The target is an Actinomycetes response regulator transcription factor: MTTGTTRPSPSAHSTHAAYVAVAPQTLGRLRLLTVGSVELNLDGMAVRIAGRGVHMAPKEFELLAVLMQNAGRLLTRRQLLDAVWGEDYPDRNKTLDVHIRRLRRHLEVDPDAYARMRTVRGLGYVFDIAD

The starting binder is a nanobody, numbered sequentially along its chain: DVQLVESGGGLVQPGGSLRLSCAASGFTSSIVAMGWFRQAPGKEREFIGAIKTFSGNKYYAISERGRFTISRDNSKNTLYLQMNSLRPEDTAVYYCAADDGWGINVRDPSNYAYWGQGTLVTVSS

Predicted complex (target, then binder):
Amino acid sequence: MTTGTTRPSPSAHSTHAAYVAVAPQTLGRLRLLTVGSVELNLDGMAVRIAGRGVHMAPKEFELLAVLMQNAGRLLTRRQLLDAVWGEDYPDRNKTLDVHIRRLRRHLEVDPDAYARMRTVRGLGYVFDIAD
Amino acid sequence: DVQLVESGGGLVQPGGSLRLSCAASGFTSSIVAMGWFRQAPGKEREFIGAIKTFSGNKYYAISERGRFTISRDNSKNTLYLQMNSLRPEDTAVYYCAADDGWGINVRDPSNYAYWGQGTLVTVSS
């Protein structure tokens, strides 16, 4: 008996055929994360800024996604390194700084988007949500 | 409907090994992290390990370093936990969890919106 669990939904015991593929594009619209003019397609790992498609390397996309999903919150350098590069990634190299610089370069196409990427000196970074 | 189904639990002797599986199905969104947690009677749910699905980065509880290995089969959307050198203190219900929200802290249970029902592991002579 599962403690404290209520199952209000109908049973999911009826399993679809093994080849009913659940591809993201066949289940409806892809998830979009939008802050201002910056739009991420989280399922397709694609970026648009002010309506323009932007190519980003995988680590740049992951970093931007983490920042935008947490828009308005300060994320420390350790948090960002852990989330994107892993728990043992050393903080004393320039990897995070270089990737933040690359993100800013992408964001420069739109001054509003660029302004959202803020450094909090000595602590970390914020992707602003307020206009 | 979204499901996480754990399997592979059971009774095992101290020093033994066990491989847990977690099959994920029914997701309409991309899973970006999957993790294993456990809960012994009377204790808080404890982080064991997690994997980020796109990067393959793995995260382990400090106390489980070297005994447990997490892995994922992308083709089957299945998460595994290989547990070696099992001890009676490892006795617990083991839970699989999934994050589709790009959470910042894979070690925190609140990072995960989806949970399995758990599989019992008992380590006893």

Nothing here has been measured; all structures and outcomes are computed predictions.

## Mutant 1

The edit is I to L at position 104, in the binder's CDR3 loop, where isoleucine rests against target L75 and A83. Against the starting design, predicted binding is about equivalent. The pose shifts, and leucine keeps only the L75 contact. Similar size and greasiness probably make the swap tolerable. The start remains the working design.

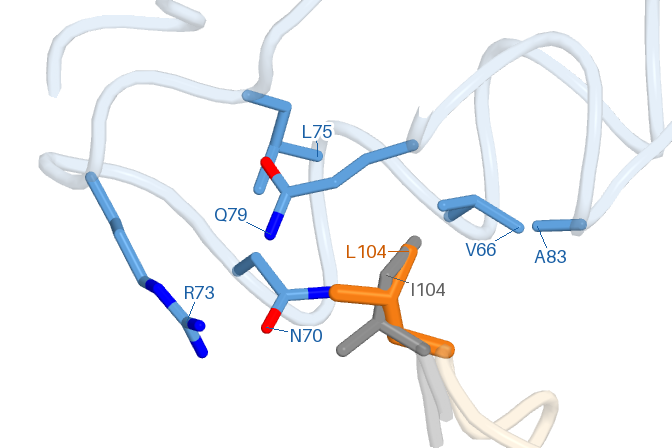
I to L at position 104, with the old side chain gray, the new one orange, and target residues including L75 and A83 blue. Only one of the repeated predictions is pictured each time, with dashes for its possible hydrogen bonds; the discussion ignores those that don't recur across predictions.

## Mutant 2

The edits are S to R at position 30, whose backbone hydrogen-bonds to target D43, and R to S at position 107, which forms a salt bridge with target E87. Checked in silico, this looks like a downgrade. No reliable pose emerges. Losing the charge pair is a plausible cause, though either edit could be responsible.

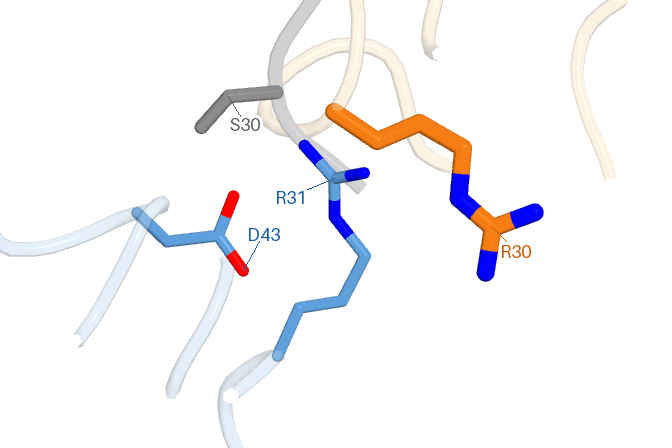
S to R at position 30, overlaid on the earlier pose near target R31 and D43.

## Mutant 3

The edit is W to V at position 102, where tryptophan lies against target L42, F61, E62 and A65. Predicted affinity stands far below that of the working design. The binder cannot be placed with confidence; valine is probably too small to cover this largely helical patch.

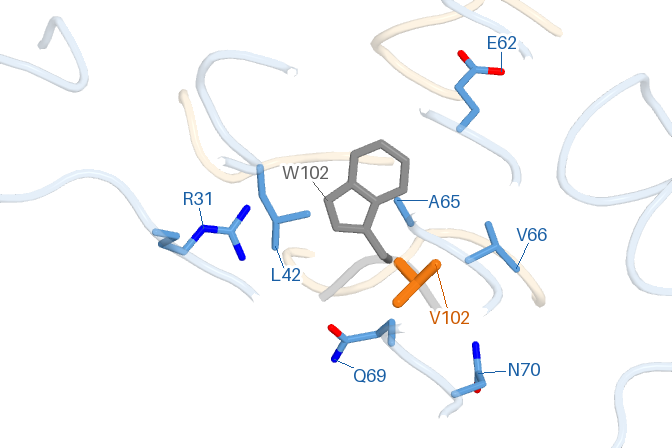
W to V at position 102, overlaid on the earlier pose near target L42, E62 and A65.

## Mutant 4

This mutant combines S to D at position 29, K to Y at 52, F to V at 54 and S to N at 55. Binder S29 contacts target R31, binder F54 contacts target M45, and the other two only graze the surface. The prediction is worse than for the working design. Without a dependable pose, contacts cannot explain why.

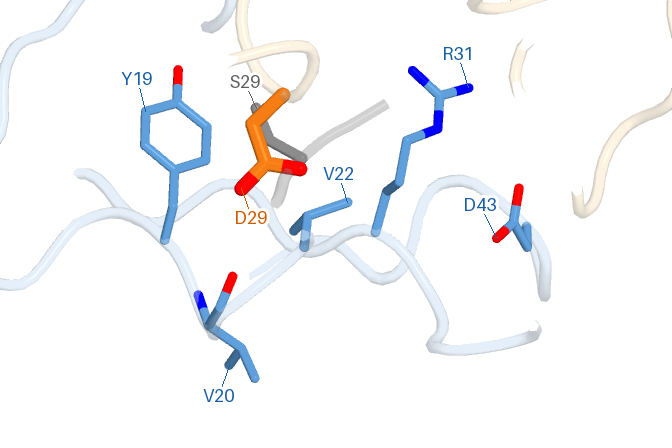
S to D at position 29, with target R31 and D43.

## Mutant 5

The edits are G to L at position 101, whose backbone hydrogen-bonds to target Q69, and A to S at position 113, which has no lasting contact. In silico this looks like a large upgrade, and both edits enter the working design. The Q69 bond persists, and in the shifted pose binder W102 also reaches target M45. Replacing flexible glycine may steady the loop, but neither edit is tested alone.

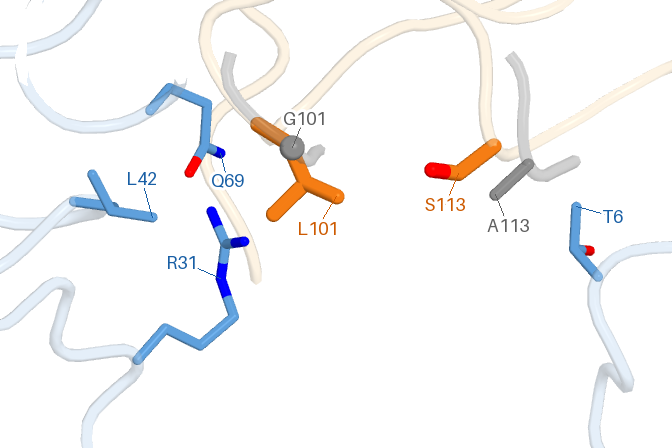
G to L at position 101 and A to S at 113, with target R31, L42 and Q69.

## Mutant 6

The edits are S to R at position 29, N to Q at 57, D to N at 100 and S to K at 113. Binder S29 and D100 touch target R31, D100 with a salt bridge. Binder N57 engages target W85 and G86, while binder S113 has no steady partner. Modelled affinity falls far below the working design's, and the pose is unresolved. Removing an acid while adding an arginine beside R31 may turn attraction into repulsion.

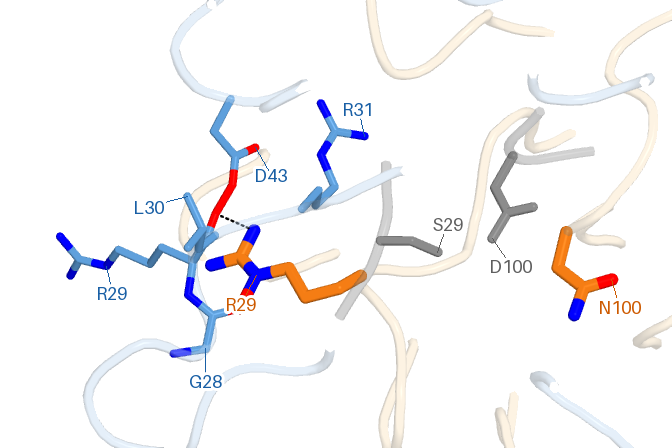
S to R at position 29 and D to N at 100, with target R29, R31 and D43.

## Mutant 7

The edits are I to F at position 31, which has no stable contact, and W to F at position 102, which covers target L42, M45, F61, E62 and A65. Against the working design, the prediction is far worse. No trustworthy pose results, though the smaller ring at 102 is a reasonable suspect.

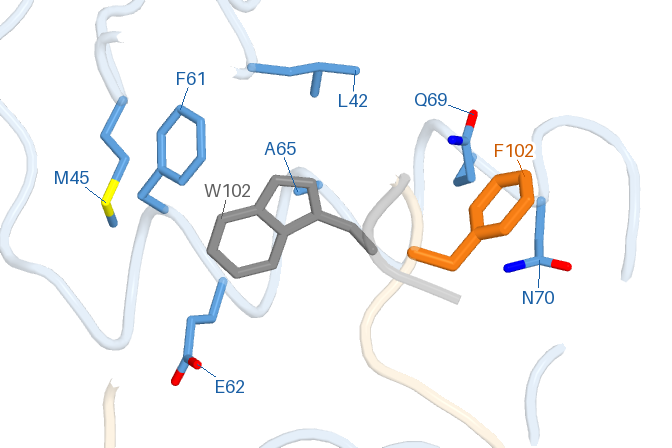
W to F at position 102, overlaid on the earlier pose near target L42, M45 and F61.

## Mutant 8

The edit is S to G at position 30, in CDR1, where serine hydrogen-bonds with target D43. Checked computationally, it looks like a downgrade. Glycine only brushes target R31 and D43, although binder F54 gains target E62. Serine probably helps hold this edge of the interface in place.

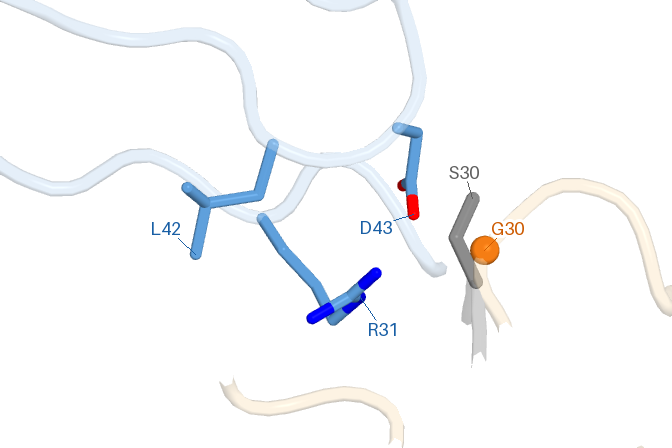
S to G at position 30, with target R31, L42 and D43.

## Mutant 9

The edit is S to E at position 110, a CDR3 site with no steady target partner. Predicted affinity stands about level with that of the working design, which is kept. Glutamate finds no partner either, so its charge probably faces solvent.

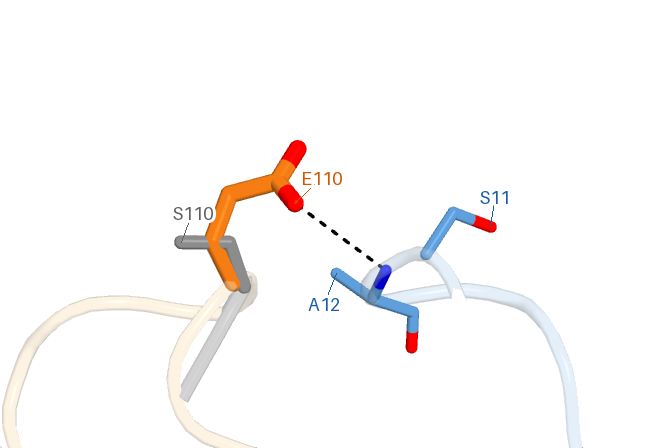
S to E at position 110 near target S11 and A12, with the old binder overlaid on the new pose.

## Mutant 10

This mutant carries S to R at position 30, L to N at 101, W to F at 102 and S to D at 113. The first three sites engage target D43, Q69 and the patch around F61, respectively. Computed binding is far worse than the working design's. The new arginine pairs with D43, but the Q69 hydrogen bond disappears and the ring misses target M45. Binder N57 and R107 also lose contacts with target G86 and D82. These losses seem to outweigh the new salt bridge.

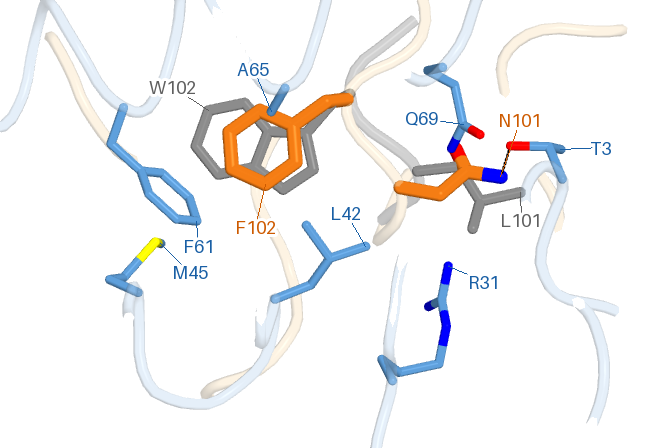
W to F at position 102 and L to N at 101, with target M45, F61 and Q69.

## Mutant 11

The edit is F to Y at position 54, in CDR2, where the ring leans on target M45. In silico it looks like an upgrade and joins the working design. The pose shifts, but tyrosine still leans on M45, so the contacts do not explain the gain.

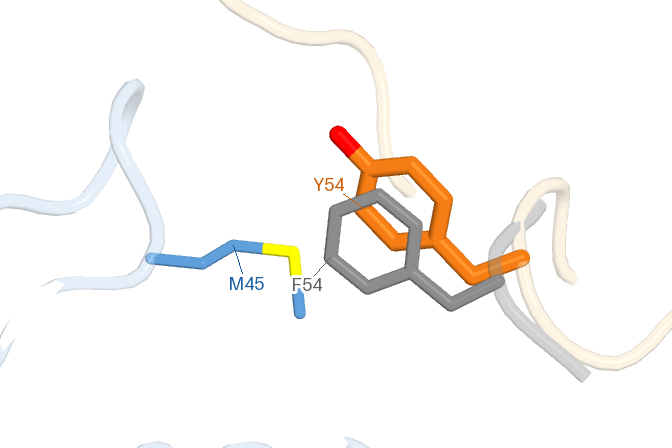
F to Y at position 54, with target M45.

## Mutant 12

The edits are W to F at position 102, on the patch around target F61, and S to D at position 110, which now grazes target H13. Expected affinity stands far below the working design's. Phenylalanine gains target V66 but loses M45 and F61, and CDR1 loses contacts with target R31 and D43. The smaller ring may seat the whole binder differently.

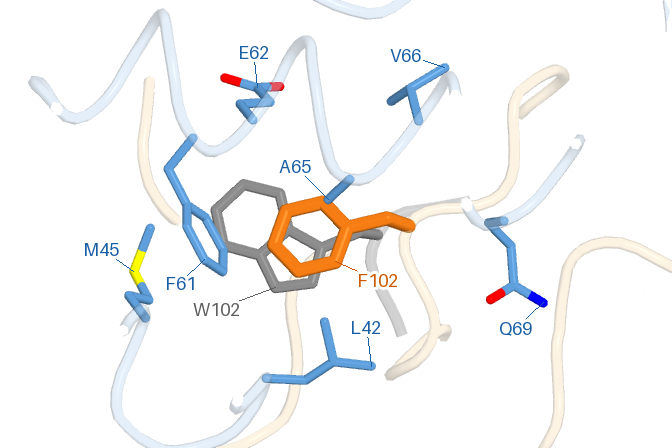
W to F at position 102, with target M45, F61 and V66.

## Mutant 13

The edits are K to R at position 52, Y to L at 54, I to L at 104 and N to D at 105. The lysine hydrogen-bonds to target A83's backbone, the tyrosine touches target M45, and the isoleucine meets target V66, Q79 and A83; the asparagine has no steady partner. The prediction is better, and this becomes the working design.

Arginine keeps the hydrogen bond and adds packing against A83. Binder L54 moves to target E62, and binder L104 sits on target L75 and Q79. Binder D105 lies near target D82, a normally unfavorable pairing of like charges. Repacking may compensate, but no single edit can be credited.

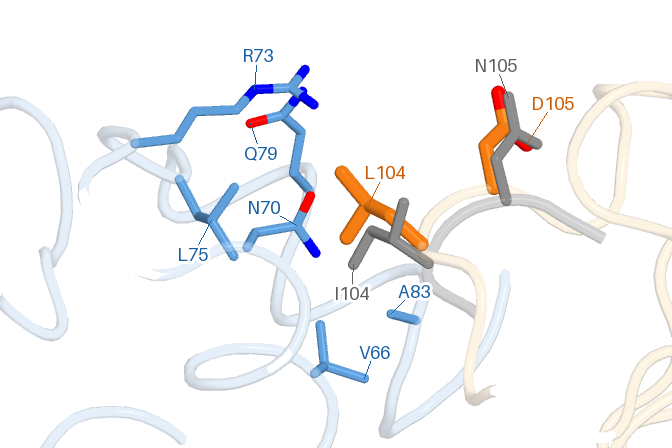
I to L at position 104 and N to D at 105, with target L75, Q79 and A83.

## Mutant 14

The edits are L to G at position 101, hydrogen-bonded to target Q69, and L to V at position 104, against target L75 and Q79. Checked in silico, the pair looks like a downgrade. Glycine only skims Q69, and valine trades Q79 for target V66 and N70. A looser loop or a shorter reach could be responsible.

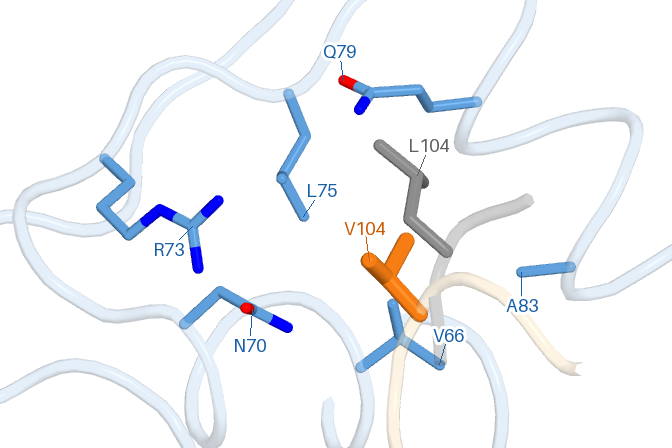
L to V at position 104, with target V66, N70 and L75.

## Mutant 15

This mutant has L to G at position 101, W to F at 102, L to I at 104 and S to A at 113. The first three sites hold target Q69, the F61 patch, and L75 with Q79. Predicted affinity drops below the working design's. Positions 101 and 104 keep their contacts, but phenylalanine slides off target F61 and E62 toward V66 and Q69, which may contribute.

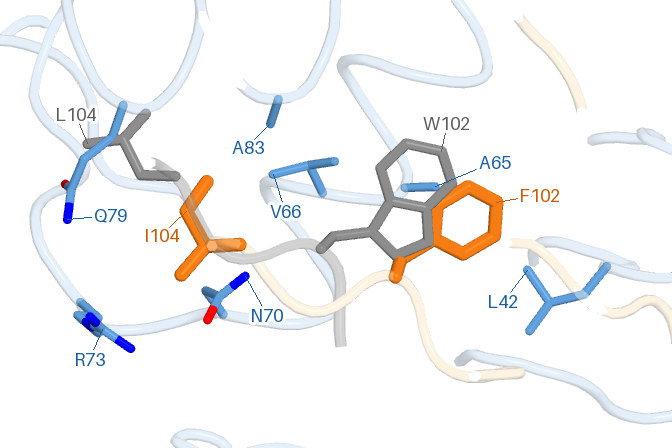
W to F at position 102 and L to I at 104, with target A65, V66 and Q79.

## Mutant 16

The edits are L to F at position 54, L to G at 101, L to I at 104 and S to A at 113. The leucines touch target E62, Q69, and L75 with Q79, respectively. Against the working design, modelled binding is worse. Phenylalanine returns to target M45, the Q69 bond survives, and isoleucine adds target V66 and A83. These contacts offer no clear explanation, though glycine's flexibility might.

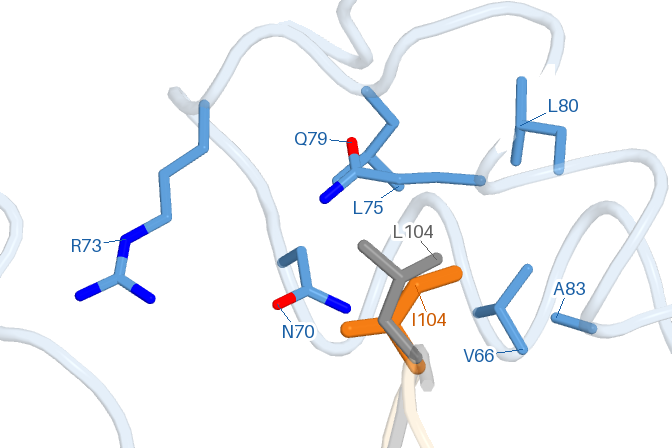
L to I at position 104, with target V66, L75, Q79 and A83.

## Mutant 17

The edit is R to Y at position 107, where arginine forms salt bridges with target D82 and E87. In silico it looks like a large downgrade. The pose becomes uncertain, probably because neutral tyrosine cannot replace a positive charge between two acids.

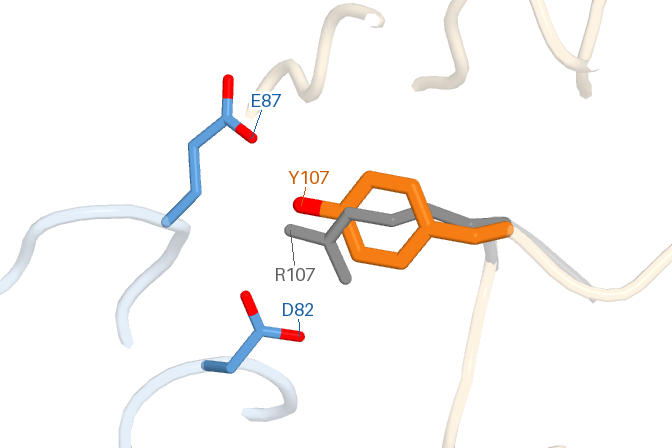
R to Y at position 107, overlaid on the earlier pose near target D82 and E87.

## Mutant 18

The edits are S to R at position 30, L to F at 54, K to T at 58 and S to A at 113. Binder S30 bonds with target D43, binder L54 meets target E62, and the others make little or no contact. Computed affinity stands below the working design's. Phenylalanine moves to target M45. Arginine pairs with D43 but approaches target R31, which loses its contact with binder S29. Repulsion between the arginines may offset the salt bridge.

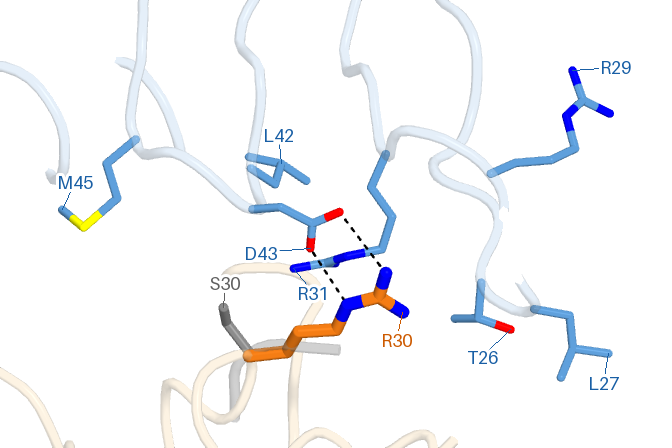
S to R at position 30, with target R31 and D43.

## What this target wants from a binder

The best design is mutant 13, predicted to bind far better than the start: DVQLVESGGGLVQPGGSLRLSCAASGFTSSIVAMGWFRQAPGKEREFIGAIRTLSGNKYYAISERGRFTISRDNSKNTLYLQMNSLRPEDTAVYYCAADDLWGLDVRDPSNYSYWGQGTLVTVSS

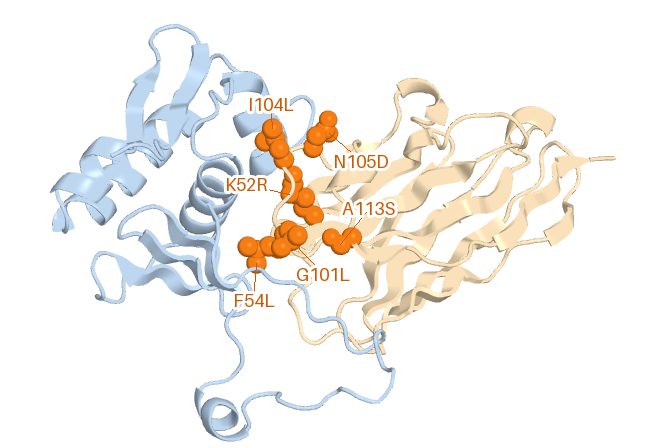
The final complex, with the target pale blue, the binder pale orange, and side chains that differ from the start as orange spheres.

In the binder's CDR3, the predictions favor a broad tryptophan at 102 against target F61, E62 and A65, and a positive arginine at 107 between target D82 and E87. Leucine or isoleucine suits 104, beside target L75. Leucine at 101 appears preferable to glycine, though that edit is never isolated.

Around this core, the favored design keeps a small polar serine at 30 for target D43, an acid at 100 for target R31, and binder R52, N57 and Y59 hydrogen-bonded to the target backbone from D82 to V84. At 54, tyrosine is favored over phenylalanine, and leucine works in combination with other edits.

The predictions argue against shrinking binder W102, removing the charge at 107, or placing glycine at 30. Mutants with arginine at 29 or 30, close to target R31, also fare poorly, though always alongside other edits.